The binder covered a stretch of surface, made largely of loops, on a low molecular weight protein-tyrosine-phosphatase from Sphingobium. An exposed tryptophan and methionine lay there among charged side chains.

Target sequence: MLISSRDRILFVCRGNFCRSPMAEGSFRNEMRRKGLVANCDSAGTNTRIWGEEPDARAQWVAQRNFADISGQMSRSVCRSDFTRFTLILAMDRSNIADLQDIAPPEATARICLLLDVTPRLKGVEIRDPFGGTIDDFSKAWRLIEEGTQHLAREFGAAAGF

The starting design, a helical minibinder of 81 residues: MSREELVDRAVTAGRVAGYMLRRGLASSPEKKRQLEEAQRAANEGTAESFARMLEAIGRVPGEEKRELLRLMAEFERRKAQ

Predicted complex (target, then binder):
């Protein structure tokens, strides 16, 4: 997959409460380690109320991995996202289906799974940890990190690092 | 300010309005309604709804408007890091 230094990335899960906040935090952290500014955001396909902080377990796992996501605020995917972002990275196939239903005719963003950017893990989903334990959140974080580390490496290569 | 920058600001305002509603930071039923209108408009996600959202936020008086603008600035600062 071709990544440009001008790409703007939207991480998407169902609620913008667990997975996509962790993905955004992980990517910002990986980009910061490379001295790059992350041009990204996160959103949910089924977010009823905007302005929620991430799940406390997501915050805990992220903080143990040196990512502070406590300042994030939930929001829905909106129609303008499909032109404002160049790459929309979903956590699972149900997110992709929801995105396809929401996408307006003028949509230009590429839509795929986060782990599709990682050749070794292409097609692998990141399961919703909401009903689970802290171990489920840790497992989700490790998979997210695989994707965001690879993505950050591609950004570094495109920017001439 | 470009159209894309205005949309980004409107999305941020919608997030902050939602945050303020959840935390009970509206001091009156009228101010609560203004924040709810802003959140609804942000959720619709069209150019017309973003204009309505910015207008609704403009009607938020006094300390609540200052707090909303402060939270927006903080949110945007964190995203730039």

All structures and binding outcomes here were computed from models of the complex, and none was measured. Each step applied several edits to the working design, the best binder so far.

## Step 1: Helices 1 and 2

The edits were Y19F, Q39M and N43H. Binder Y19 had rested on target G51 and M73. Q39 and N43 had touched target W50, with N43 hydrogen-bonding to it and to target S76.

Predicted binding went up, and this became the working design. F19 and M39 kept the old contacts, while H43 traded hydrogen bonds for packing on the same residues. Less polar side chains may have suited this patch, though no edit was tested alone.

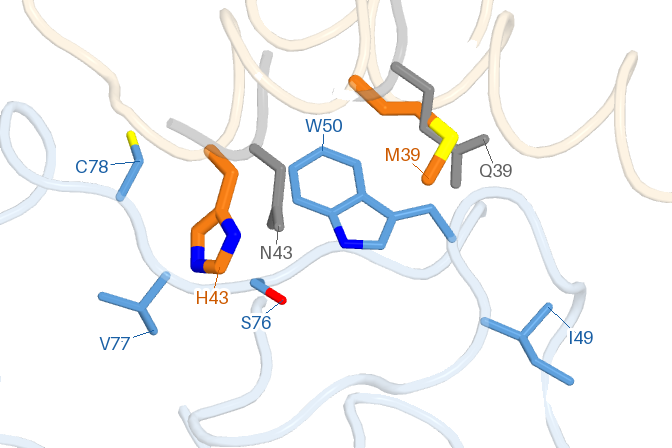
N43H and Q39M near target W50 and S76, with old side chains gray, new ones orange and target residues blue. Dashes in these pictures mark polar contacts in a single prediction; the text goes by what most predictions agree on, which may be fewer bonds.

## Step 2: Helices 1, 2 and 4

Next came E4I, R22K, M39L and F75T. Binder E4 had formed a salt bridge with target R8, R22 had touched target E52, M39 target W50, and F75 target Q72 and M73.

This binder was predicted to bind far more weakly than the working design. K22 gained a salt bridge to target E52 and L39 kept its contact, but I4 lost touch and T75 only grazed target M73. Losing a charge pair and an aromatic cover probably outweighed the gain.

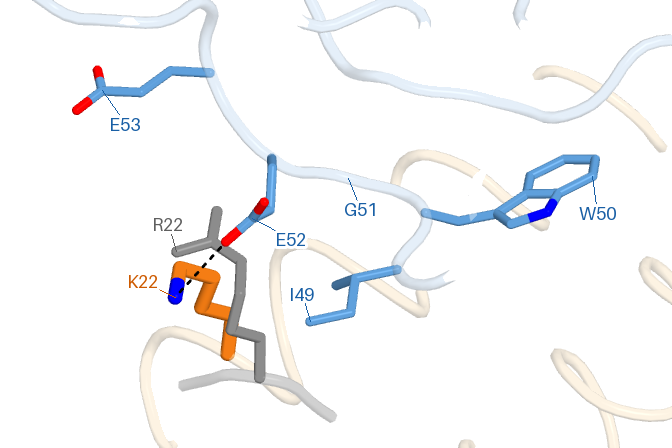
R22K near target I49 and E52.

## Step 3: Around the tryptophan

This step made V11H, G14A, K31M and M39Q. Binder V11 had packed against target R75. G14 had grazed target W50, M39 had leaned on it, and K31 had no steady partner.

The model said these edits strengthened the interface, and they were carried forward. H11 reached target W50, R75 and C78. A14 packed on target W50, and the restored Q39 hydrogen-bonded to that residue's backbone. M31 made no steady contact. A closer fit around the tryptophan was a plausible cause.

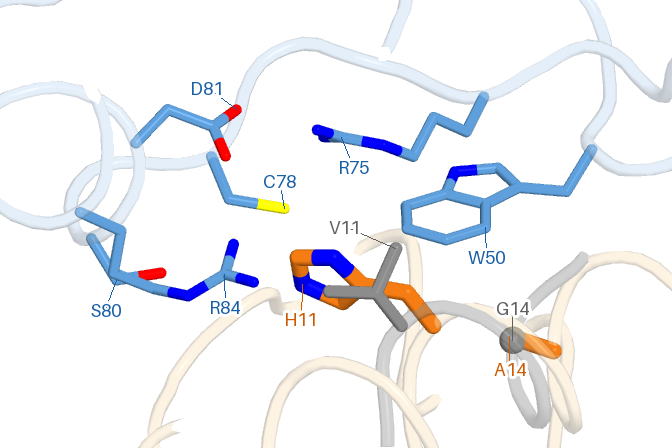
V11H and G14A near target W50, R75 and C78.

## Step 4: Helices 1 and 4

The edits were R15T, F19Y, F75K and K79R. Binder R15 had paired with target D41, hydrogen-bonded to the backbone of target S42 and M73, and packed on target M73 and R75. F19 had touched target G51, E53 and M73, and F75 also M73. K79 had paired with target E24 and D41.

Upon these edits, the modelled complex formed far less readily, and the pose shifted. T15 kept only target M73, and Y19 lost target E53. K75 and R79 paired with target D41 but sat near the positive target R75. Threonine was probably too short to sustain the arginine's network.

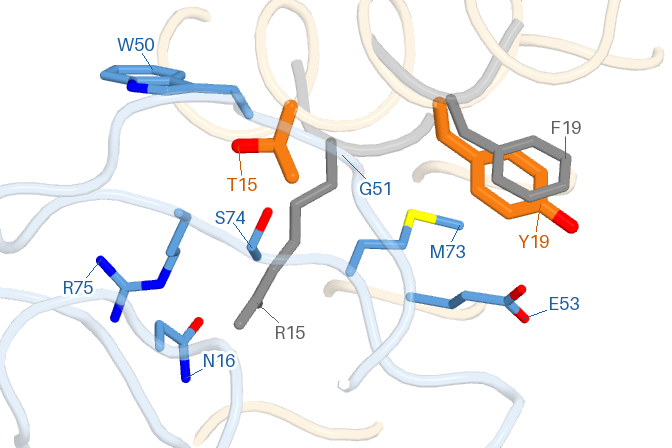
R15T and F19Y near target G51, M73 and R75.

## Step 5: Outside the contact patch

R9L, Q34L, L35M and E76A changed binder residues that had no steady target contact.

Predicted affinity improved, making this the working design. Only M35 reached the target, brushing W50. Elsewhere, binder R22 gained a salt bridge to target E52, and Q39 and H43 packed on target W50, while H11 withdrew from it. The edited residues' contacts did not explain the gain.

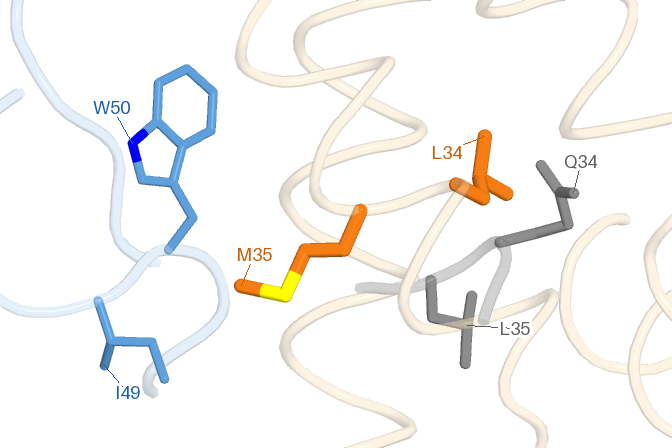
L35M and Q34L with target I49 and W50.

## Step 6: Along helix 1

The edits were E4V, A14R and G18N. Binder E4 had paired with target R84, A14 had packed on target W50, and G18 had skimmed target W50 and G51.

Predicted binding fell steeply, and the edits were dropped. No reliable pose emerged, so new contacts were unknown. Larger side chains at binder positions 14 and 18 may have crowded the tryptophan.

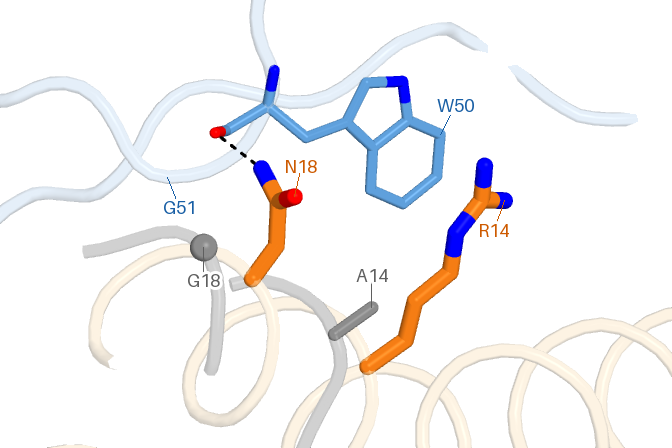
G18N and A14R near target W50 and G51.

## Step 7: Two charges and a ring

This step tried E4I, F19H and R78Y. Binder E4 had paired with target R84 and R78 with target D68, while F19 had covered target G51, E53 and M73.

The variant was expected to bind more weakly than the working design. I4 lost contact, H19 lost target E53, and Y78 moved onto target R28 and Q72. Its new hydrogen bond to Q72 apparently did not repay the lost salt bridges.

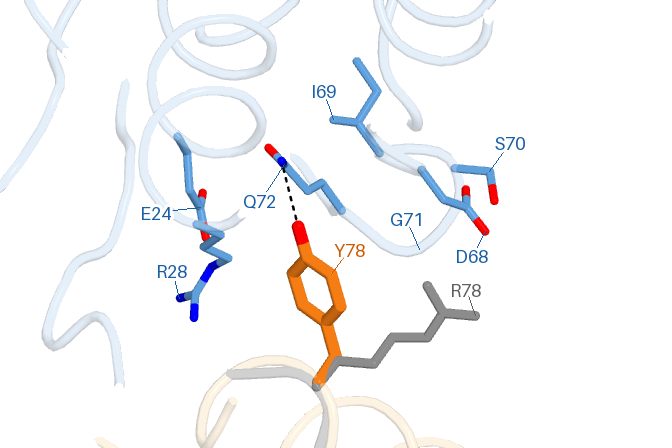
R78Y near target R28, D68 and Q72.

## Step 8: Helix 1 and the tail

The edits were V16I, F19E and Q81K. Binder V16 and F19 had both packed on target M73, while Q81 had brushed target R28, V37 and A38.

The model indicated a much weaker interface and could not place the binder with confidence. E19 would have replaced a nonpolar ring with negative charge near target E52 and E53, a likely mismatch.

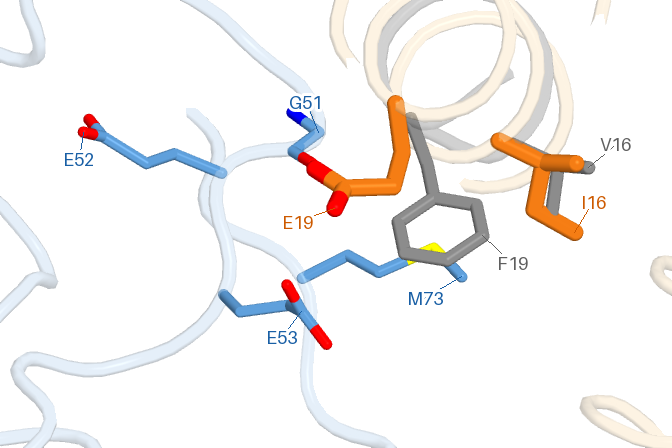
F19E and V16I, laid onto the earlier design's pose, near target E52, E53 and M73.

## Step 9: Across the interface

Next were R15S, R22H, A42I and F75W. Binder R15 had held its network around target D41, and R22 had paired with target E52. A42 had touched target W50, and F75 target M73.

With these edits, the complex was predicted to form far less readily, and its pose was uncertain. Serine presumably could not span the arginine's contacts, though any of the edits could have contributed.

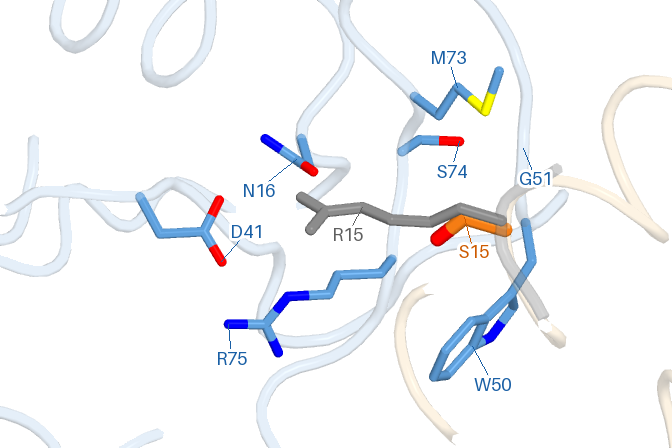
R15S near target D41, M73 and R75.

## Step 10: Contacts and a loop

The edits were H11Q, Q39K, G45L and K79R. Binder H11 had touched target R75 and Q39 target W50, while G45 had no steady partner. K79 had paired with target E24 and D41.

Predicted affinity was roughly retained, and the working design stood. Q11, K39 and R79 preserved those contacts, R79 added a hydrogen bond to the backbone of target C40, and L45 reached target S80. Binder A42 and H43 left target W50, perhaps cancelling the gains.

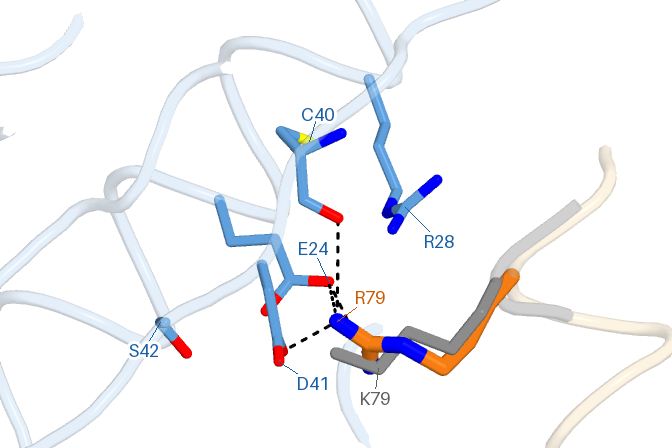
K79R near target E24, C40 and D41.

## Step 11: Helices 1 and 2 again

This step made E4L, G18V, R22E and Q39N. Binder E4 and R22 had paired with target R84 and E52, respectively. G18 had skimmed target W50, and Q39 had packed on it.

Computed binding dropped sharply, with no dependable pose. E22 may have repelled target E52, and V18 may have lacked room.

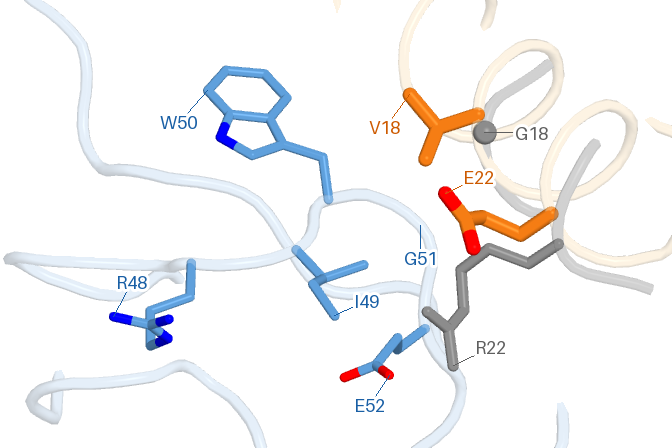
R22E and G18V near target W50, G51 and E52.

## Step 12: Two arginines and a histidine

The edits were H11T, R15K and R78Q. Binder H11 had touched target R75, R15 had bonded to target D41 and the backbone of S42 and M73, and R78 had paired with target D68.

This binder was predicted to bind much more weakly. T11 kept its contact, but Q78 lost its salt bridge. K15 still paired with target D41 yet made neither backbone hydrogen bond, suggesting that arginine's branched tip mattered beyond its charge.

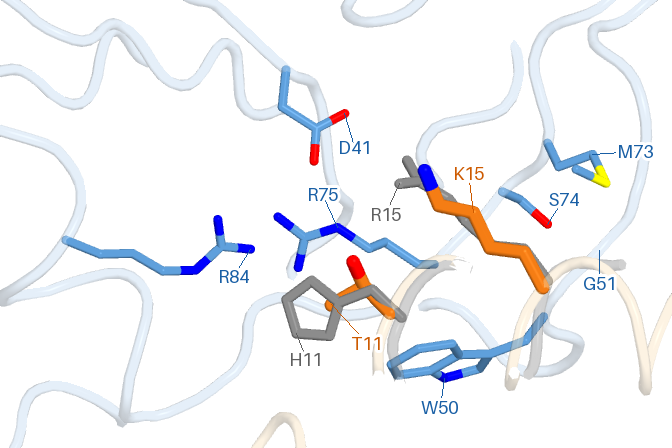
R15K and H11T near target D41, M73 and R75.

## Step 13: Larger side chains

Next came V7K, A14L, Q39F and A80L. Binder V7 had packed on target R84, A14 and Q39 on target W50, and A80 had grazed target V37.

The model reported a greatly weakened interface and gave no trustworthy pose. Possible causes were repulsion between K7 and target R84, and crowding around target W50.

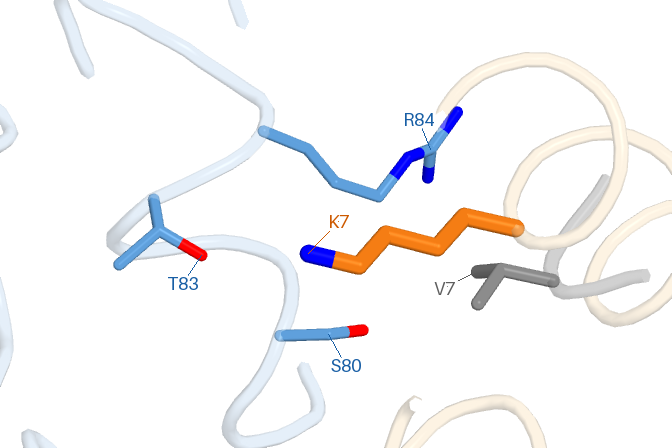
V7K near target R84.

## Step 14: The tryptophan's neighbours

The edits were A14M, F19Y, Q39E and A42V. Binder A14, Q39 and A42 had packed on target W50, and F19 on target G51, E53 and M73.

The modelled complex formed less readily. M14 and V42 still touched target W50, and V42 added target C78, but E39 and the unedited H43 lost the tryptophan. Y19 again lost target E53. The added bulk may have disturbed a close fit.

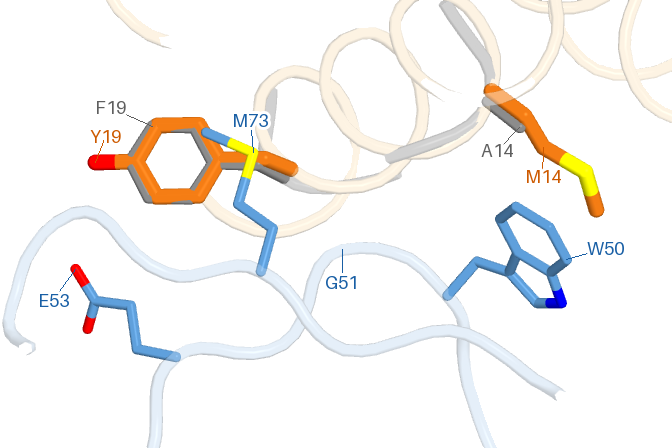
F19Y and A14M near target W50, G51, E53 and M73.

## Step 15: Three helices

This step tried G18A, Q39R, H43M and K79R. Binder G18 had skimmed target W50, Q39 and H43 had packed on it, and K79 had paired with target E24 and D41.

Predicted affinity diminished greatly. A18 and R39 packed on target W50, but M43 touched only target C78, and binder E4 lost its salt bridge. R79 kept its pairings and had been tolerated in step 10, so suspicion fell on the changes around the tryptophan.

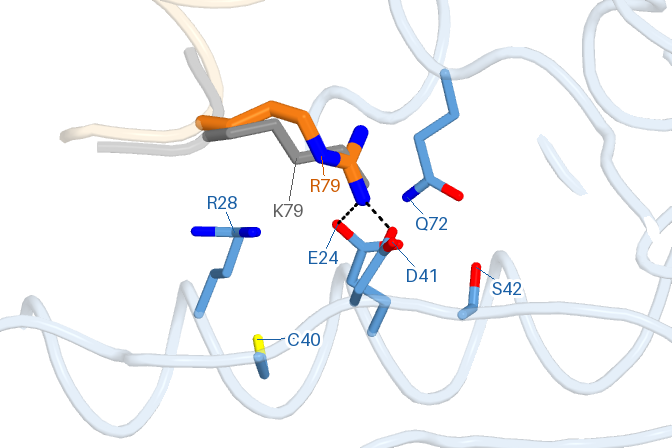
K79R near target E24, R28 and D41.

## The final design

The best design came from step 5 and carried R9L, V11H, G14A, Y19F, K31M, Q34L, L35M, N43H and E76A. It was predicted to bind far better than the start, with a confidently modelled interface.

Final sequence: MSREELVDLAHTAARVAGFMLRRGLASSPEMKRLMEEAQRAAHEGTAESFARMLEAIGRVPGEEKRELLRLMAEFARRKAQ

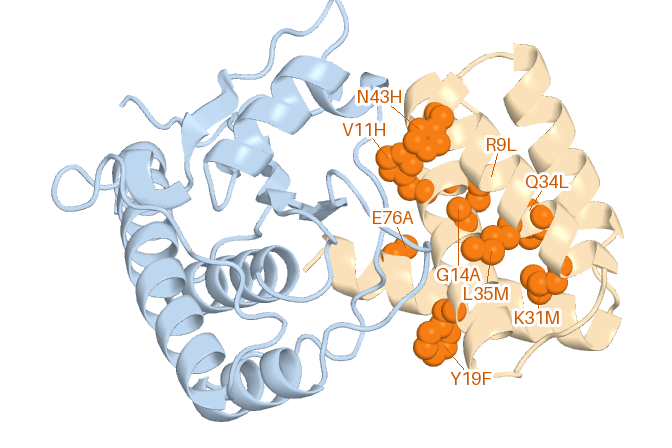
The final complex, with the target pale blue, the binder pale orange and side chains that differ from the start as orange spheres.

## What the target wanted

Because edits came in groups, each preference remained an inference. The predictions favored a snug fit around target W50, using binder A14, Q39, A42 and H43, with glycine left at position 18. They favored nonpolar cover for target M73 from binder V16, F19 and F75.

Binder R15 appeared central, supplying both a salt bridge and backbone hydrogen bonds. Around it, the predictions favored complementary charges: binder E4 and D8 for target R84, R22 and R23 for target E52 and E53, R78 for target D68, and lysine or arginine at position 79 for target E24 and D41.

The changes to avoid, by these predictions, were replacing binder R15, enlarging A14 or G18, putting polar groups at position 19, and removing or reversing the paired charges.